# Antibody side chains at the interface with a BON domain-containing protein

The target is a BON domain-containing protein from the Pseudomonas syringae group.

Target sequence: MGLDNLLVIRSKVDIQDIKRLIEEALARSSELDPTRIRICADGDQVKLEGTVHRWRERKAVEHIAWAVPGVKHVENHLLIT

Starting antibody Fv, with each chain numbered sequentially: VH: EVQLQESGPGLVKPSETLSLTCTVSGFSVTSYLVSWVRQPPGKGLEWLGVMFVLGEAHYNSVFKSRLTISKDNSKNQVSLKLSSVTAADTAVYYCARINSDSLYLDYWGQGTLVTVSS VL: DIVLTQSPDSLAVSLGERATINCRASESLDDDGVKLLHWFQQKPGQPPKLLIYRASERASGIPDRFSGSGSRTDFTLTISSLQAEDVAVYYCHQSITVQTTFGGGTKVEIK

Modelled complex:
């Protein structure tokens, strides 16, 4: 029985969906410049880095990441320009 | 437990390149941002730049044309190169970790004095 | 760049007396209720050591005689009862922008 195979398959799909969903949500925001934000998704863990213009935008990007189903940890490395 | 340590030559000739390495322990350069800061003797602190966890760097615009910051994840190191140095570049050079919550420099290395002299 | 102006440049205070250090920023350091102004102590031959973060929060291991206050552009570090080991240079530091800057420092000495 391939339980390990099922977990690997789910993990792969979750990773691709997570990054894409975050990118799509960022693109819908009129306040954020998604080209200045880098997203790295590794399993259920997300790293955010790059720059935003205000402190509240830093929180907004983090909230967007947390709102995506399957995200269990977010590292916020965004700086403000 | 969290430690940063700067290393490199203490004496550099004018017009040459200053090269330093920050070796960290107690945390990973893949999980925290590291900045370089310098302090000329008897003077204040001057931020030089920051290394992001994914490998990009951001520089103080004053130094950008002469400054390169790089990293080696496998050695847990961040390096600094400053080209075309003059006596004005004589300083104690520090690396420091950026706090993730409020972005202040929470842990500092002991610093290394680099003297630019003929 | 955000300029941080500290006053005074130096301060002589008797042991047990109050020392007050000011930092004025060229722009507000408040954003969304967060005050991105921090204080460091530096003794000769040592790196800076964090004292206060977010204007008023004491870092771990910092004695309660150190306190910070202020908002927007005007911030204050207070040492309520100066001890001999508090002789140092004190710097304010802003993290509201990636082009992070420091104040010019305030040297505190025993009178």
């Amino acid at each position: 029985m391939g339980l390990d195979n099922l977990l690997v398959i789910r993990s792969k799909v979750d990773i691709q969906d997570i990054k894409r969903l975050i990118e799509e949500a960022l693109a819908r925001s009129s306040e954020l410049d998604p080209t200045r934000i880098r997203i790295c998704a590794d399993g259920d863990q997300v790293k955010l880095e790059g720059t935003v213009h205000r402190w509240r935008e830093r929180k907004a990007v983090e909230h967007i990441a947390w709102a995506v189903p399957g995200v269990k940890h977010v590292e916020n490395h965004l700086l403000i320009t | 437990e969290v430690q940063l340590q700067e290393s490199g030559p203490g004496l550099v000739k004018p017009s040459e390149t200053l090269s330093l390495t920050c070796t960290v322990s107690g945390f990973s350069v893949t999980s925290y941002l590291v900045s370089w800061v310098r302090q000329p003797p008897g003077k204040g602190l001057e931020w030089l730049g920051v290394m992001f966890v994914l490998g990009e760097a951001h520089y103080n615009s004053v130094f950008k044309s002469r400054l390169t910051i790089s990293k080696d994840n496998s050695k847990n190191q961040v390096s600094l190169k400053l080209s075309s140095v003059t006596a004005a570049d004589t300083a104690v050079y520090y690396c420091a970790r950026i706090n993730s919550d409020s972005l202040y420099l929470d842990y500092w290395g002991q610093g290394t004095l680099v003297t630019v002299s003929s | 760049d955000i300029v941080l102006t500290q006053s005074p440049d130096s301060l002589a205070v008797s042991l047990g007396e109050r020392a007050t250090i000011n930092c004025r920023a060229s722009e507000s350091l408040d954003d969304d209720g967060v005050k991105l102004l921090h204080w460091f102590q530096q003794k000769p031959g040592q790196p800076p050591k964090l004292l206060i973060y977010r204007a008023s929060e004491r870092a771990s291991g910092i004695p309660d005689r150190f306190s910070g206050s202020g908002s927007r552009t005007d911030f204050t570090l207070t040492i309520s009862s100066l001890q001999a080991e508090d002789v140092a240079v004190y710097y304010c530091h802003q993290s509201i922008t990636v082009q992070t800057t420091f104040g010019g420092g305030t040297k505190v000495e025993i009178k």

Binding is judged here by scoring the interfaces of predicted structures, so structures and outcomes alike are computed rather than measured.

## CDR-L1 and the target helix

The first step substitutes D31S in the light chain, and the modelled interface improves. The original Asp31 lies against Trp55, a helical residue of the target, and hydrogen-bonds to its backbone. Serine keeps the bond but gives up the packing. Next door, light Asp32 exchanges a salt bridge to target Lys59 for one to Arg54 and gains its own bond to the Trp55 backbone. Further away, heavy Leu103 reaches target Ile80, while heavy Val50 and light Val98 lose touch with target Leu79 and Thr81, respectively. Removing one of two adjacent negative charges may let the other settle more favorably. The design with light Ser31 becomes the template, the running best on which the next substitution is made.

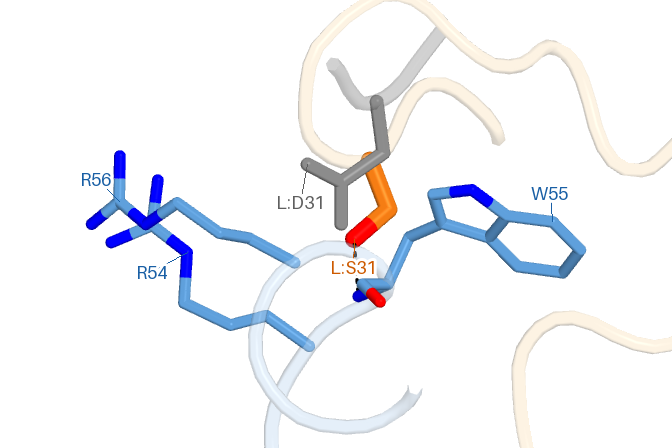
Light D31S beside target Arg54, Trp55 and Arg56, with the old side chain gray, the new one orange and target residues blue. In every panel, a dashed line is a polar contact in that particular model; the description keeps to bonds found in a majority of the models.

## The heavy chain against the target strands

Heavy L54N, in CDR-H2, is predicted to bind far worse than the template. Leu54 rests on Cys40 and Glu49 in the target's strands and forms a backbone hydrogen bond to Glu49. Asparagine preserves both Glu49 interactions but leans on Arg38 in place of Cys40. Heavy Val53 also parts from target His77, and heavy Glu56 no longer packs against Arg38. Because the two side chains are similar in size, the likely explanation is that a polar amide is a poor replacement for a nonpolar cover over Cys40.

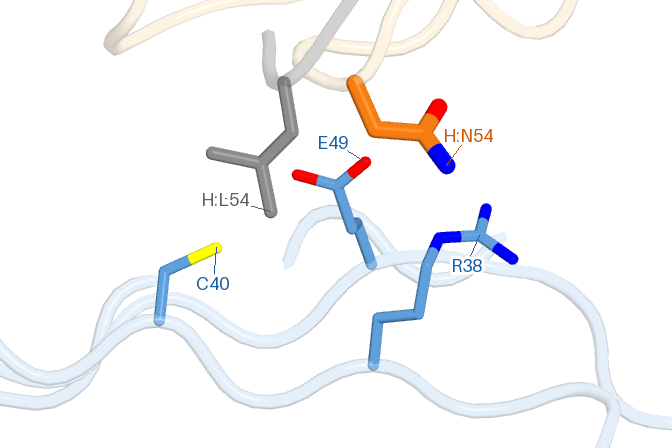
Heavy L54N with target Arg38, Cys40 and Glu49.

With heavy L54P at the same position, the design is inferior by the score. Proline makes no lasting contact with the target. Heavy Val53 now lies against target Glu49, but loses its backbone bond to that residue and its contact with His77, and heavy Phe52 also leaves Glu49. Proline lacks an amide hydrogen and restricts the backbone, which plausibly disturbs the loop. Neither replacement reaches Cys40, and the template retains Leu54.

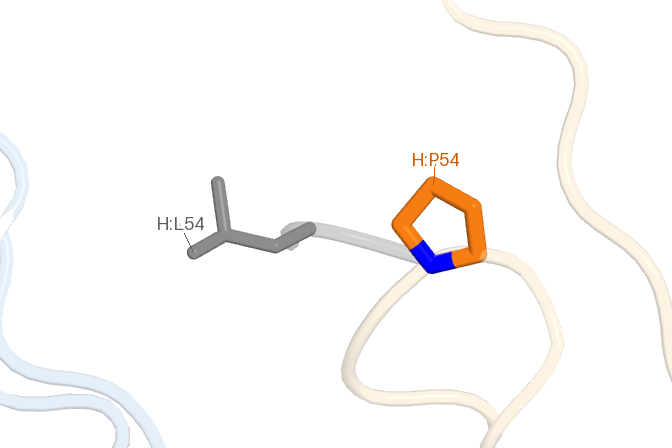
Heavy L54P, with the old binder laid onto the new pose and no target residue close enough to be drawn.

The next step, heavy T30W in CDR-H1, yields a design that is superior by the score. Thr30 offers only a backbone hydrogen bond to Lys47, on a target strand. Tryptophan maintains that bond and adds packing against Lys47 and Cys40, with no other contact changing. The broad indole ring probably covers nonpolar surface that threonine cannot reach, such as the hydrocarbon stretch of the lysine. Heavy Trp30 is carried forward.

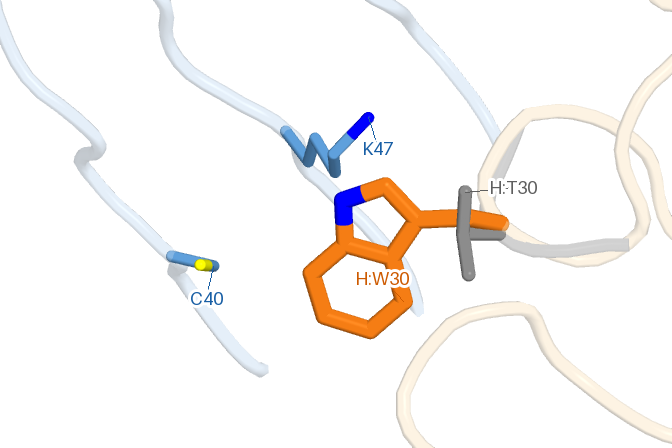
Heavy T30W with target Cys40 and Lys47.

## The third loops and heavy position 34

When heavy L103I is introduced into CDR-H3, the modelled interface improves. Leu103 sits between Trp55 and Arg58 of the target helix and Leu79 and Ile80 near the target's C terminus. Isoleucine gives up Arg58 but holds all three hydrophobic partners, and heavy Ser100 acquires a hydrogen bond to target His77. The two isomers differ in where they branch, so the gain appears to come from shape and from the resulting placement of the loop. Heavy Ile103 joins the template.

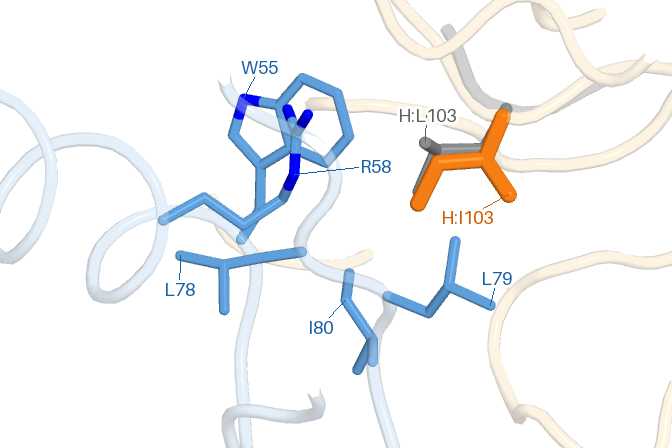
Heavy L103I among target Trp55, Arg58, Leu78, Leu79 and Ile80.

Light S95T, in CDR-L3, leaves the score essentially unchanged. Neither serine nor threonine engages the target consistently, so the added methyl group has no evident partner. A salt bridge between light Asp32 and target Arg56 disappears without apparent cost. The template keeps Ser95.

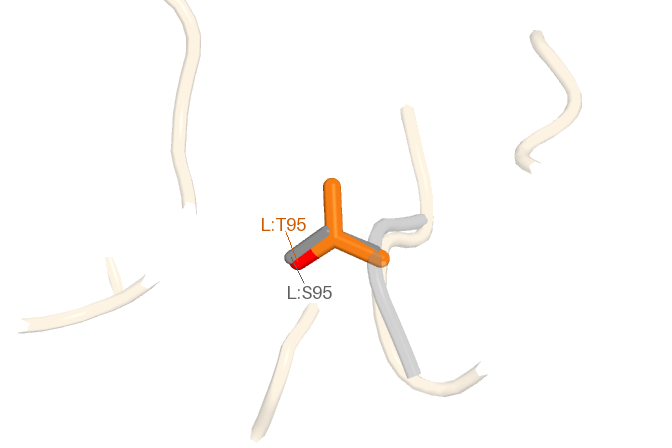
Light S95T, with no target residue near enough to be shown.

For heavy V34I, in CDR-H1, predicted binding is about the same as the template's. Both residues remain out of regular contact with the target, and the rest of the interface is undisturbed. This conservative enlargement seems to be tolerated without contributing anything, and it is not adopted.

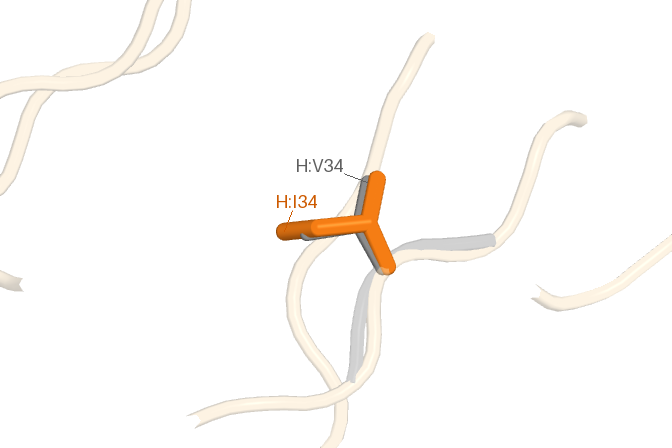
Heavy V34I, with no target residue within drawing range.

## Side chains facing Leu79 and Trp55

The modelled interface deteriorates sharply with heavy F52T, in CDR-H2. The Phe52 ring spans target Glu49, Gly50 and Leu79, linking the end of a strand to the C-terminal loop. Threonine contacts only Glu49, although it forms a hydrogen bond there, and heavy Ile103 picks up target Arg58. Glycine has no side chain and leaves a surface on which a flat ring can lie closely. The new hydrogen bond evidently cannot compensate for uncovering Gly50 and Leu79, and Phe52 stays.

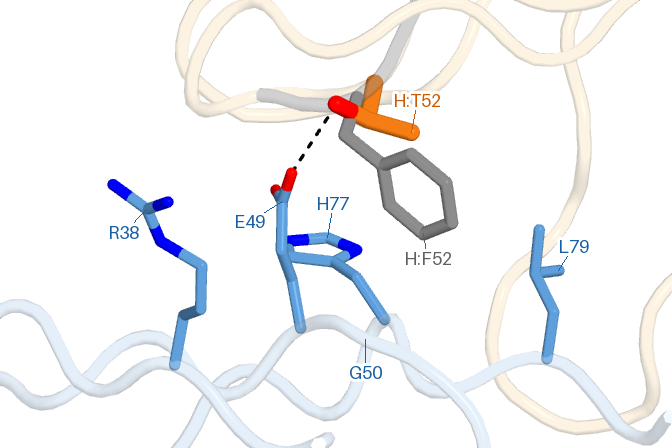
Heavy F52T with target Arg38, Glu49, Gly50, His77 and Leu79.

Light L36Y, in CDR-L1, is far inferior by the score. Tyrosine touches target Trp55 just as leucine does, and light Ser31 now touches it too, but the heavy chain suffers. Its Ile103 loses target Ile80, its Ser100 loses the bond to His77, and its Glu56 stops packing on Arg38 and lies near the like-charged Glu49. These scattered changes suggest that the larger ring shifts the target relative to the whole antibody. The template is left with Leu36.

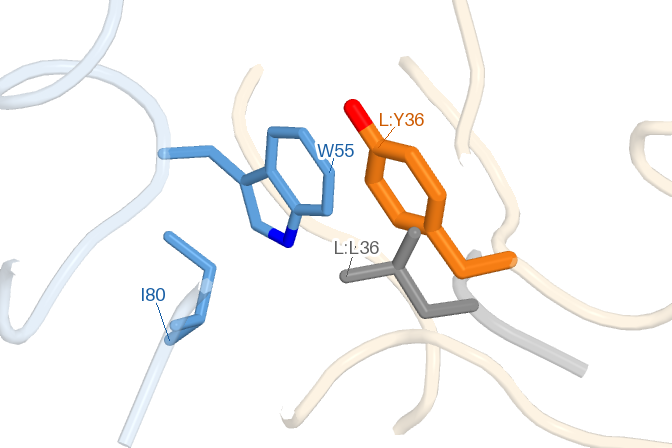
Light L36Y with target Trp55 and Ile80.

## The tips of CDR-H2 and CDR-L1

Heavy G55Q, in CDR-H2, is predicted to bind worse. Gly55 only grazes target Glu49, whereas glutamine makes a backbone hydrogen bond to it and packs against Arg38. Heavy Glu56, however, loses its own hold on Arg38, so that contact is merely transferred. The contacts alone do not explain the decline, although glycine may permit a turn geometry that is costly for other residues. Gly55 is retained.

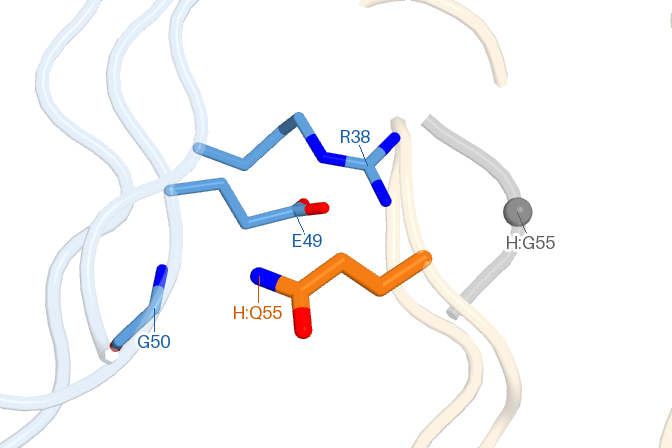
Heavy G55Q with target Arg38, Glu49 and Gly50.

Substituting V34T in the light chain makes no appreciable difference to the score. Threonine resembles valine in shape, preserves its packing against target Trp55 and adds a hydrogen bond to that residue. Light Ser31 also comes to rest on Trp55, while the salt bridge from light Asp32 to target Arg56 is lost. The gains and the loss may cancel, or the new bond may simply replace one to water. The template does not change.

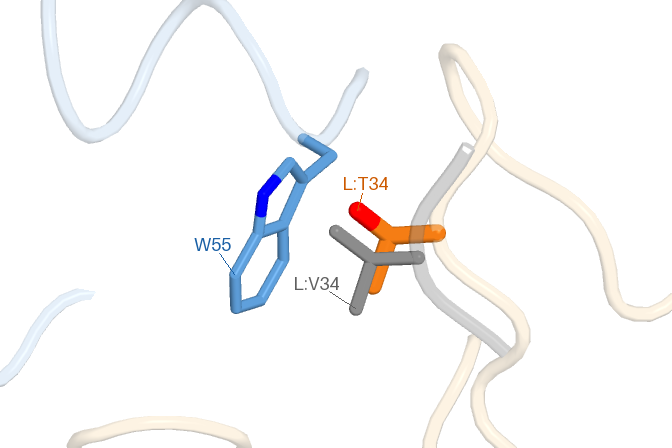
Light V34T next to target Trp55.

Light S31Q is level with the template by the score. Glutamine keeps serine's hydrogen bond to the target's Trp55 backbone and extends across Arg54 and Trp55, and light Asp32 gains packing on Trp55 as well. The extra contact brings no predicted benefit, perhaps because a long, flexible side chain is costly to hold still. Both serine and glutamine supply the bond without aspartate's charge, which may be what matters here. Ser31 remains in place.

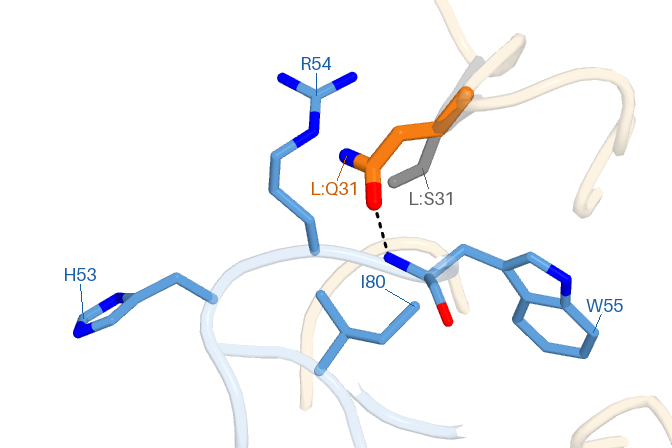
Light S31Q with target His53, Arg54, Trp55 and Ile80.

After heavy E56P, in CDR-H2, the modelled interface deteriorates. Glu56 lies along target Arg38, which proline scarcely reaches. Heavy Gly55 forms new backbone hydrogen bonds to target Arg38 and Glu49, and light Asp32 loses its salt bridge to target Arg56. The added bonds apparently do not offset the removal of a long, acidic neighbor for Arg38, or the constraint that proline imposes on the loop. Glu56 is kept.

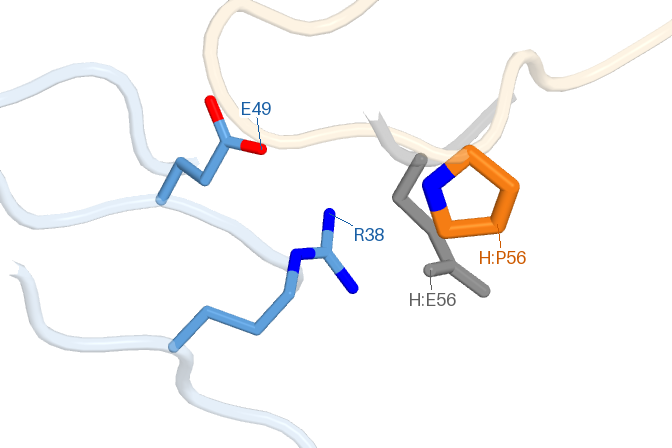
Heavy E56P with target Arg38 and Glu49.

## Hydrophobic positions around Trp55

Heavy I103F is predicted to bind far worse than the template. Ile103 nestles among target Trp55, Leu79 and Ile80, but with phenylalanine the complex has no reliably predicted arrangement, so no new contacts can be described. Since both leucine and isoleucine fit, a reasonable inference is that the space is too tight for a rigid aromatic ring. The template holds on to Ile103.

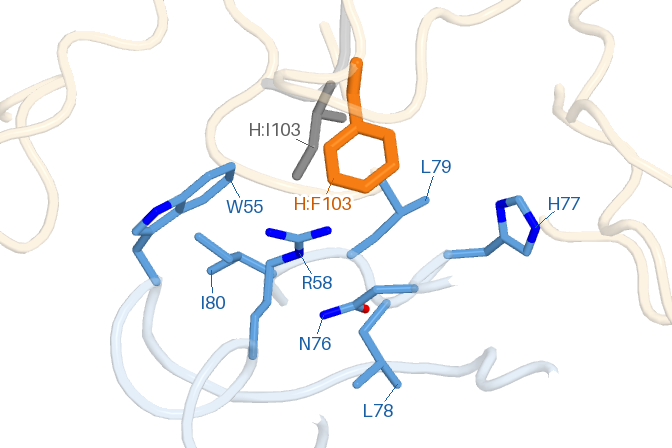
Heavy I103F with target Trp55, Arg58 and the stretch from Asn76 to Ile80.

With light V34I, the modelled interface neither improves nor deteriorates noticeably. Isoleucine meets target Trp55 as valine does and finds no further partner. Valine, threonine and isoleucine all branch at the beta carbon and score alike, suggesting that this shape suffices and that small differences in size or polarity matter little. Light Val34 stays.

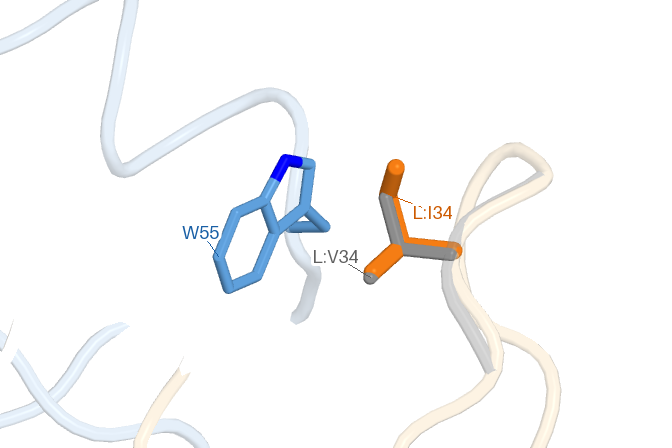
Light V34I beside target Trp55.

## The resulting design

The best design combines light D31S, heavy T30W and heavy L103I. It is far superior to the starting antibody by the score, and its interface is predicted with confidence. In this model heavy Trp30 still packs against target Lys47, although its contact with Cys40 does not persist.

Its sequence: VH: EVQLQESGPGLVKPSETLSLTCTVSGFSVWSYLVSWVRQPPGKGLEWLGVMFVLGEAHYNSVFKSRLTISKDNSKNQVSLKLSSVTAADTAVYYCARINSDSIYLDYWGQGTLVTVSS VL: DIVLTQSPDSLAVSLGERATINCRASESLDSDGVKLLHWFQQKPGQPPKLLIYRASERASGIPDRFSGSGSRTDFTLTISSLQAEDVAVYYCHQSITVQTTFGGGTKVEIK

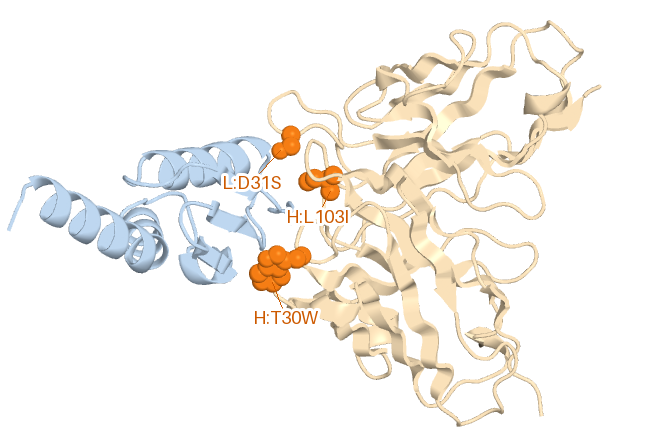
The whole final complex, with the target pale blue, the binder pale orange and the side chains that differ from the start as orange spheres.

## What the target asks of a binder

The predictions favor closely fitted nonpolar side chains over two regions of the target. Along the strands and adjoining loops, they favor tryptophan at heavy 30 against Lys47, phenylalanine at heavy 52 across Gly50 and Leu79, and leucine at heavy 54 over Cys40. CDR-H2 also does best with its Gly55 intact and its Glu56 beside target Arg38.

Around target Trp55, the preferred side chains are aliphatic: isoleucine at heavy 103, which also meets Leu79 and Ile80, and leucine at light 36. Light 34 accepts any of the beta-branched residues. Light 31 suits a neutral hydrogen-bonding residue, next to an Asp32 that pairs with target Arg54 and Arg56.

The predictions disfavor aromatic rings at heavy 103 and light 36, small polar replacements at heavy 52 and 54, and proline at heavy 54 or 56. Conservative changes away from the target make little difference, and an added hydrogen bond is not expected to repay the loss of well-matched packing.